Antibody Fv designs against a Lentzea helix-turn-helix protein

The surface this antibody Fv covers is made of several helices and the loops near both ends of the target, a sigma factor-like helix-turn-helix DNA-binding protein from Lentzea. All structures and binding outcomes here are computed estimates, with no experimental measurement behind them.

Target sequence: MTTRGTRTPGAGLVADALSALEPEHRVVVVRAFYGGESVTELSAALGLSRAVVKFRLHLGLHAFRKALQENGVMES

Starting Fv: VH: EVKLVESGGGLVQPGGSRKLSCAASGFTFSKYFMAWVRQAPGKGPEWVAFITQKGKKIYYADTVTGRFTISRENAKNTLYLEMSSLRSEDTAMYYCARQDFIGGFFTPFDYWGQGTSVTVSS VL: DVVMTQTPLSLPVSLGDQASISCRSSQSLKISGGSSALHWYLQKPGQSPKLLIYKGSNRFSGVPDRFSGSGSGTDFTLKISRVEAEDLGVYFCSQNFLGNITFGGGTKLEIK

In silico complex, binder last:
Amino acid sequence: MTTRGTRTPGAGLVADALSALEPEHRVVVVRAFYGGESVTELSAALGLSRAVVKFRLHLGLHAFRKALQENGVMES
Amino acid sequence: EVKLVESGGGLVQPGGSRKLSCAASGFTFSKYFMAWVRQAPGKGPEWVAFITQKGKKIYYADTVTGRFTISRENAKNTLYLEMSSLRSEDTAMYYCARQDFIGGFFTPFDYWGQGTSVTVSS
Amino acid sequence: DVVMTQTPLSLPVSLGDQASISCRSSQSLKISGGSSALHWYLQKPGQSPKLLIYKGSNRFSGVPDRFSGSGSGTDFTLKISRVEAEDLGVYFCSQNFLGNITFGGGTKLEIK
Repeated sequence: MTTRGTRTPGAGLVADALSALEPEHRVVVVRAFYGGESVTELSAALGLSRAVVKFRLHLGLHAFRKALQENGVMES
Repeated sequence: EVKLVESGGGLVQPGGSRKLSCAASGFTFSKYFMAWVRQAPGKGPEWVAFITQKGKKIYYADTVTGRFTISRENAKNTLYLEMSSLRSEDTAMYYCARQDFIGGFFTPFDYWGQGTSVTVSS
Repeated sequence: DVVMTQTPLSLPVSLGDQASISCRSSQSLKISGGSSALHWYLQKPGQSPKLLIYKGSNRFSGVPDRFSGSGSGTDFTLKISRVEAEDLGVYFCSQNFLGNITFGGGTKLEIK
């Protein structure tokens, strides 16, 4: 296991924006949005109802987009 | 036609400095992230720096942090890379490339310049 | 870190042959919506890399349909149905996990 690897510039932008999220929202954004796990898979893994996972993902994605905007990212 | 043209490369001694430029045309420069990607001989490309559309955020690869400075002049459609404390491992073809960030993901580097060569040799 | 391994390093062919190039990642590149954060580039001799395939299987604008990308998870393949002279060069795969875009070491497609 390596605690340090070759980091490209874009990892910093994503990490900075994710750091603005509450931990419970960040975990679902990372695992579902970036990692492709389904709501059902996350519900089982986290011990949460599917409704709570969906809600956290919704709130997490909104917070993530807001953090990107505050960092000056303009999406087309 | 999207066009990116790098310049400013050449031979430089270890510890030296060099400033690269990239002239952009054929697209709205200020709408795109701009990046520097380098490629050492016989190796895969390495993304080394990028700058957001208005320059508000700038990020570097660990391999160049503290030694390279990316900047842009949107009024002149020009991207820059100032390199200092150059080492032999910085020897590479340096490309500028455009990029966007859509829906939480960087787009692939769809257009690259032809590159400018930097050789660090004593 | 996500390690990208390309095979083979060199692929000699005759014009008209079918060619297959493999790219493996050390972790899943599956993303939301069922696609993969995996892209392919071609670098022709003396030129910069050009995008061929994005998100696993989507051909970029102007790329002939003899190029196809397939695979998911950790194993990906670029296939060229009938190699032409303009297809010669070095092929790179590239991954994009959490904004950490890195490239494989390349596969050189060359004439026997």

Numbering runs sequentially along each chain, and binder residues are marked VH or VL. Each design is compared with the template, the best design up to that point, which is initially the starting Fv.

VL G99→W is disfavored by the calculation. In the template, this CDR-L3 glycine makes a backbone-to-backbone hydrogen bond with target A11. The tryptophan design has no reliable pose, so its contacts are unknown, but such a close approach may leave no room for a large ring.

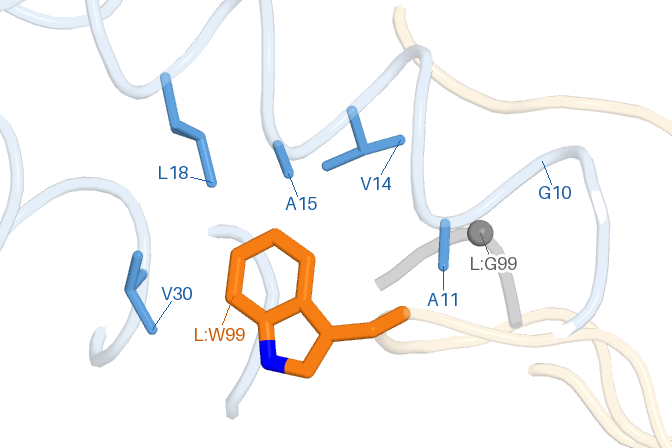
VL G99→W overlaid on the template pose near target G10, A11 and V14, with the old side chain gray, the new one orange and target residues blue. Here and below, any dashes link polar atoms that lie close in one sampled model; only those that persist from model to model count as bonds in the text.

VL F97→L is favored and becomes the template. The phenylalanine only grazes target Y34, whereas leucine packs against it, perhaps because a smaller, more flexible side chain fits the ring better. Contacts also rearrange elsewhere: VH F106 gains target V14, while VH F101 exchanges target L13 and V14 for E75.

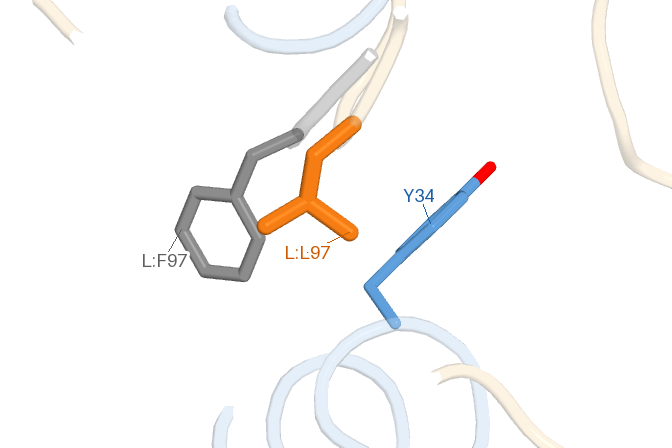
VL F97→L beside target Y34.

The calculation disfavors VH K57→N. At this CDR-H2 position, both lysine and asparagine lie against target L13 and N71, so the local contacts do not explain the result. The losses are elsewhere, including the hydrogen bonds from VL G99 to target A11 and from VL N100 to target T8.

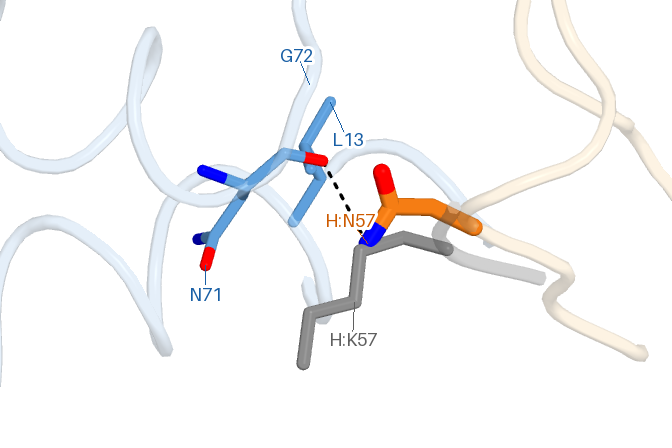
VH K57→N with target L13, N71 and G72.

VL L97→E is strongly disfavored. Glutamate still reaches target Y34, but it puts a charge where leucine offers a nonpolar surface, and the cost of shielding that charge from water is a likely cause. Contacts with target P9, G10 and V14 are also lost on the VH side.

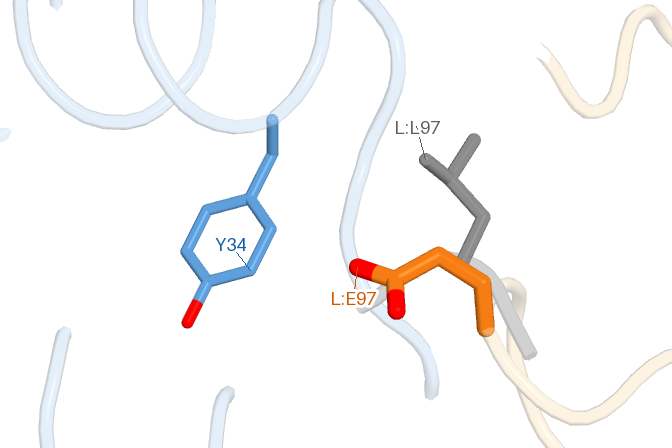
VL L97→E beside target Y34.

VH S30→D leaves the prediction essentially unchanged, and the template stays. The CDR-H1 serine only brushes target M74, and aspartate has no lasting contact. A few neighboring contacts trade places, but this position seems too peripheral to matter much.

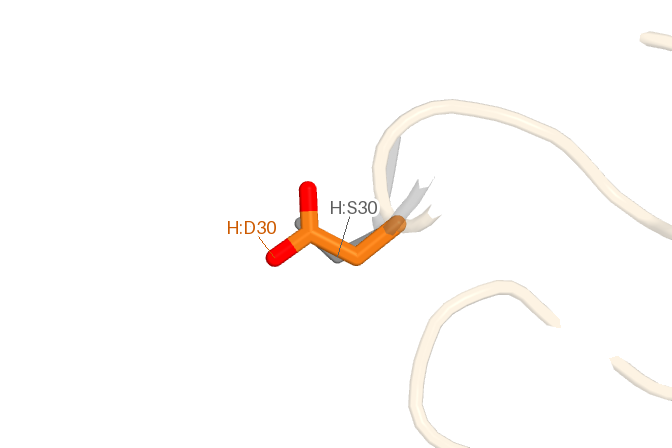
VH S30→D, with no target residue close enough to draw.

VH F33→H + VH F105→L is heavily disfavored by the calculation. In the template, VH F33 of CDR-H1 rests on target L13 and V73, and VH F105 of CDR-H3 on target F33 and Y34. No dependable pose emerges for the pair. A more polar ring at one site and a smaller side chain at the other could both weaken nonpolar packing, but their effects cannot be separated.

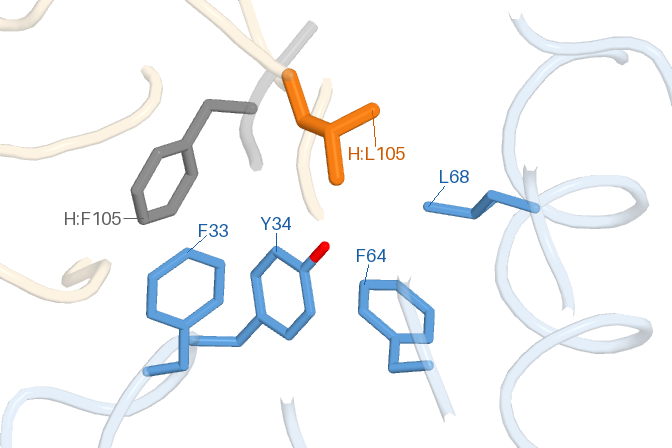
VH F105→L overlaid on the template pose near target F33, Y34, F64 and L68.

VH Q53→I comes out disfavored. The CDR-H2 glutamine packs against target M74 and hydrogen-bonds to its backbone. Isoleucine has no polar side-chain group to make that bond and only skims target G72 and E75. The bond from VH D100 to target S76 also goes, suggesting a looser hold on the target's tail.

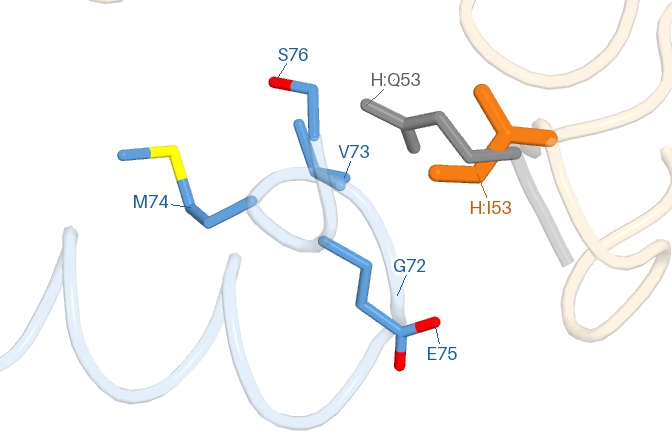
VH Q53→I along target G72 to S76.

The calculation favors VH Y59→D + VH G104→F, and both are carried forward. In CDR-H2, tyrosine gives up contacts with target G12 and L13 and a hydrogen bond to target D16, while aspartate stays against target P9 and forms a salt bridge with target R7. In CDR-H3, phenylalanine keeps the glycine's backbone hydrogen bond to target Y34 and adds packing against target F33, L61, F64, R65, L68 and M74.

Filling that largely nonpolar pocket and pairing opposite charges are both plausible gains, though neither is tested alone. The design is favored even though VH Q53 and VH D100 lose their hydrogen bonds to the target's tail.

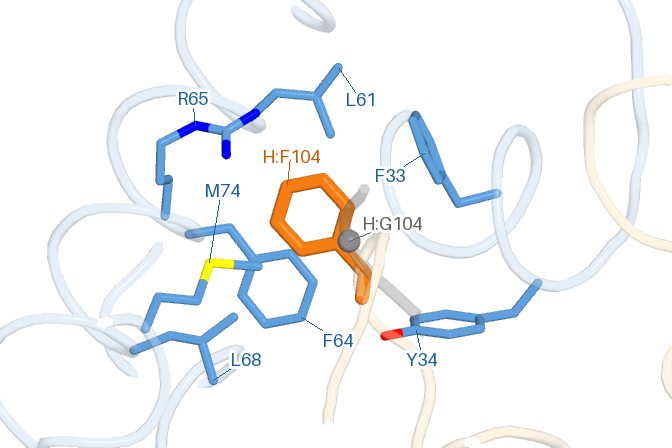
VH G104→F among target F33, Y34, L61, F64, R65, L68 and M74.

VH F101→I + VL G99→F + VL N100→Q is strongly disfavored. In the template, VH F101 of CDR-H3 spans target L13, V14, L68, V73 and M74, while VL G99 and VL N100 hydrogen-bond to target A11 and T8, respectively. The new pose is too uncertain to interpret. Bulk at VL 99 is again a suspect, but the loss of the VH ring or the longer amide at VL 100 could also contribute.

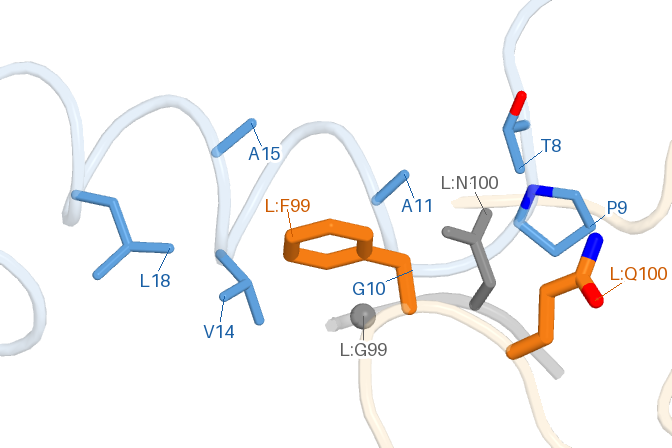
VL G99→F + VL N100→Q near target T8 to A11, V14, A15 and L18.

VH F101→D is also disfavored by a wide margin. This single mutation replaces the ring covering that same nonpolar patch with a short, charged side chain, and no reliable pose results. Aspartate probably cannot replace the packing and would be costly to bury among leucines, valines and methionine.

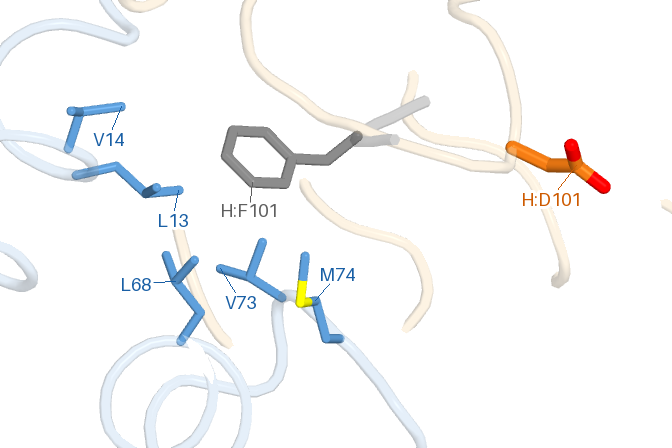
VH F101→D overlaid on the template pose among target L13, V14, L68, V73 and M74.

VH K57→N + VH I58→T + VL I101→T is favored by the calculation, making this the template. The lysine at VH 57 has only a glancing contact with target N71, whereas asparagine now hydrogen-bonds to that residue's backbone and packs against target L13. VH 58 has no stable contact before or after, and VL 101 loses a faint one with target T8.

The pose shifts, bringing VH T52 onto target G72 and VH F106 onto target V14, while framework residue VH W47 leaves target T8 and G10. Since VH K57→N alone is disfavored on an earlier template, its value appears to depend on its surroundings, and the gain belongs to the three mutations together.

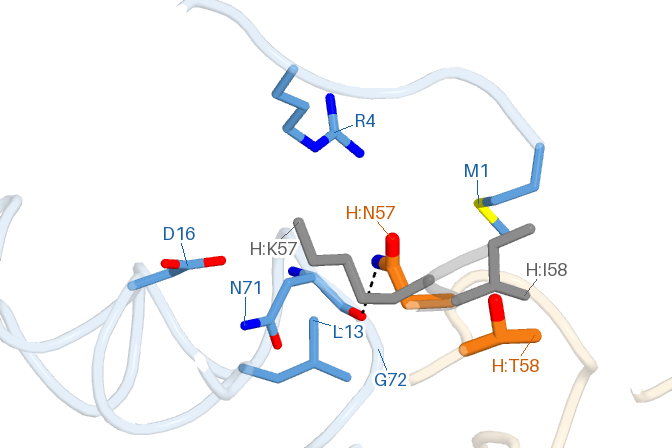
VH K57→N + VH I58→T near target R4, L13, D16, N71 and G72.

With VH G55→P + VH K56→R + VL L98→S, the result is disfavored. Neither residue at VH 55 holds a contact. Arginine at VH 56 lies against target N71 and G72 but lacks the lysine's hydrogen bond to the backbone of target E70. Serine at VL 98 hardly reaches target Y34, on which leucine packs. Either loss could matter, as could a proline constraining CDR-H2.

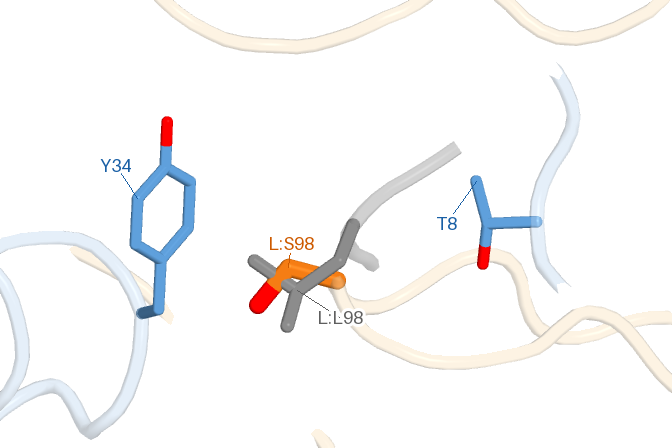
VL L98→S near target T8 and Y34, with the template overlaid on the new pose.

VL S32→L is neither favored nor disfavored, so serine stays. Both residues at this CDR-L1 position pack against target F33 and share a backbone-to-backbone hydrogen bond with it. Leucine also reaches target A32, without a clear predicted benefit.

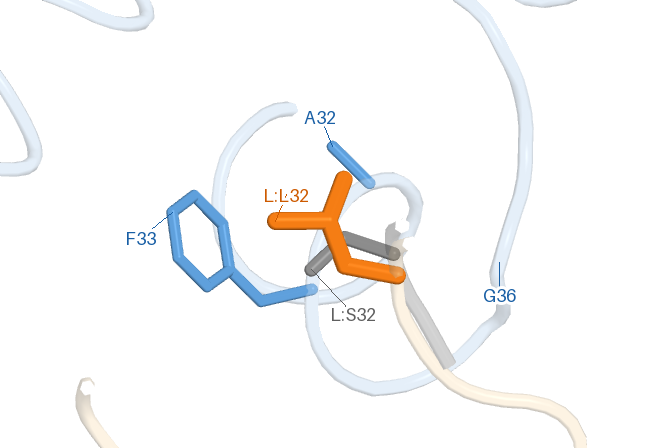
VL S32→L beside target A32, F33 and G36.

The calculation favors VH Q53→P, which joins the template. By this stage the glutamine only brushes target G72, V73 and E75, so there is no hydrogen bond to give up, as there is in the earlier isoleucine design. Proline just grazes target G72, and the pose shifts. Direct contacts do not account for the gain, though proline may steady CDR-H2 in a useful shape.

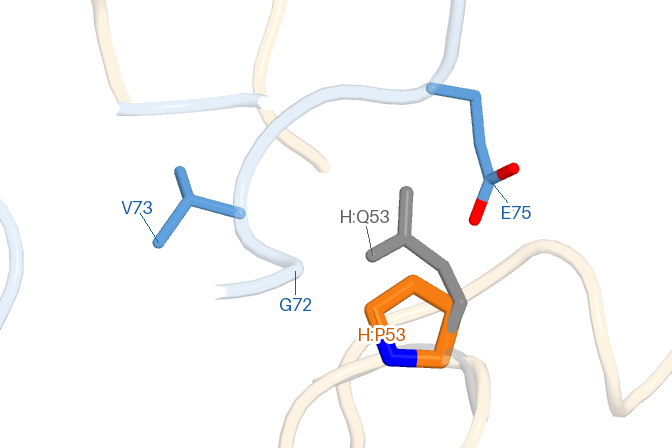
VH Q53→P near target G72, V73 and E75.

VL S32→A makes no appreciable difference and is not kept. Alanine preserves both the packing and the backbone bond with target F33, although VH Y60 loses a backbone hydrogen bond to target R7. With serine, leucine and alanine faring alike, the main chain seems to do the work here.

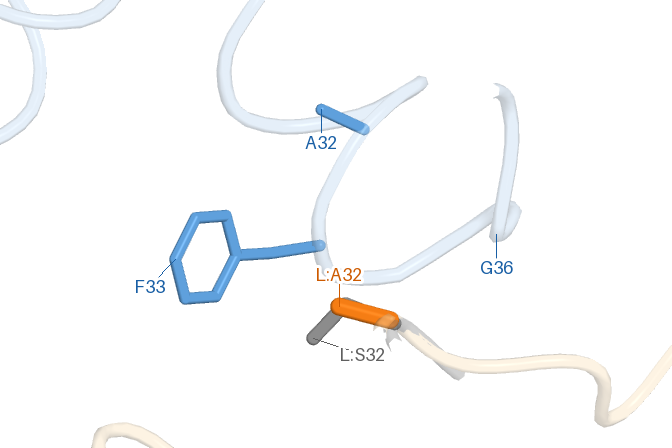
VL S32→A beside target A32, F33 and G36.

VH N57→Y + VH T58→Q + VL I31→H is sharply disfavored by the calculation. Tyrosine lies against target L13 and N71 but lacks the asparagine's backbone-directed hydrogen bond. Glutamine loses the hydrogen bond that VH T58 makes to target R4 in this template. At VL 31, both residues only skim target F33 and G36. The two lost bonds offer a likely explanation, along with lost packing on target V14, G36 and V73, but no mutation is isolated.

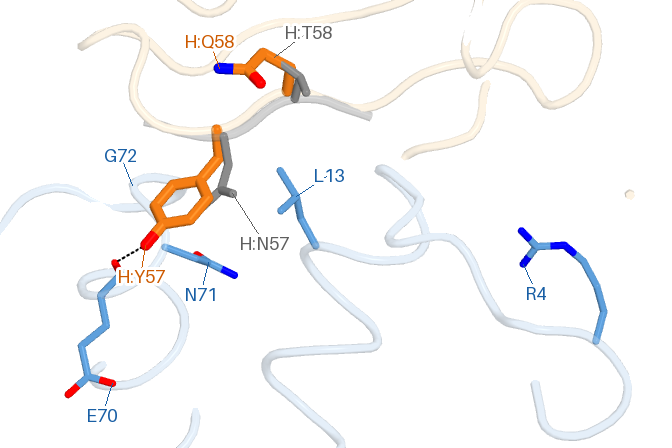
VH N57→Y + VH T58→Q near target R4, L13, E70, N71 and G72.

The best design overall carries VH Q53→P + VH K57→N + VH I58→T + VH Y59→D + VH G104→F + VL F97→L + VL I101→T. The calculation strongly favors it over the starting Fv and models its interface with confidence.

Final Fv: VH: EVKLVESGGGLVQPGGSRKLSCAASGFTFSKYFMAWVRQAPGKGPEWVAFITPKGKNTDYADTVTGRFTISRENAKNTLYLEMSSLRSEDTAMYYCARQDFIGFFFTPFDYWGQGTSVTVSS VL: DVVMTQTPLSLPVSLGDQASISCRSSQSLKISGGSSALHWYLQKPGQSPKLLIYKGSNRFSGVPDRFSGSGSGTDFTLKISRVEAEDLGVYFCSQNLLGNTTFGGGTKLEIK

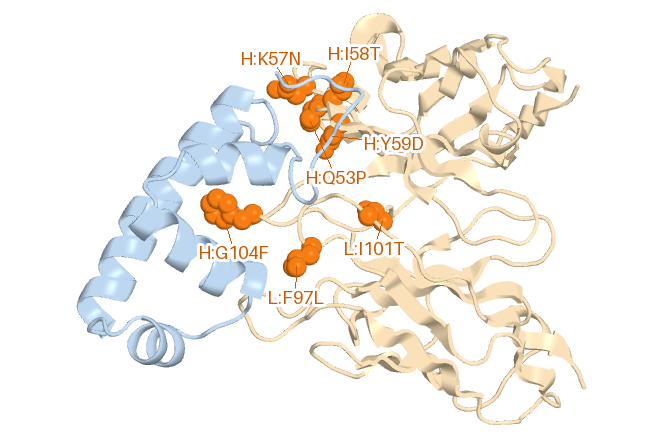
The final complex, with the target pale blue, the binder pale orange and the side chains that differ from the start as orange spheres.

Against this target, the predictions favor an aromatic CDR-H3 on the nonpolar surface. VH F101 covers target V14, L68, V73 and M74, VH F104 fills the pocket lined by target F33, L61, F64 and L68, and VH F105 rests on target F33 and Y34. Leucines at VL 97 and VL 98 add packing against target Y34.

Around that core, the favored design uses polar side chains: VH D59 for target R7, VH T58 for target R4, and VH K56 and VH N57 for the backbone of target E70 and N71. The evidence for these comes from combined mutations. Proline suits VH 53 in the later template, while VH 30 and VL 32 tolerate the changes tried. The predictions argue against acidic residues at VH 101 or VL 97, large rings at VL 99, and changes that give up the CDR-H2 hydrogen bonds without a compensating gain.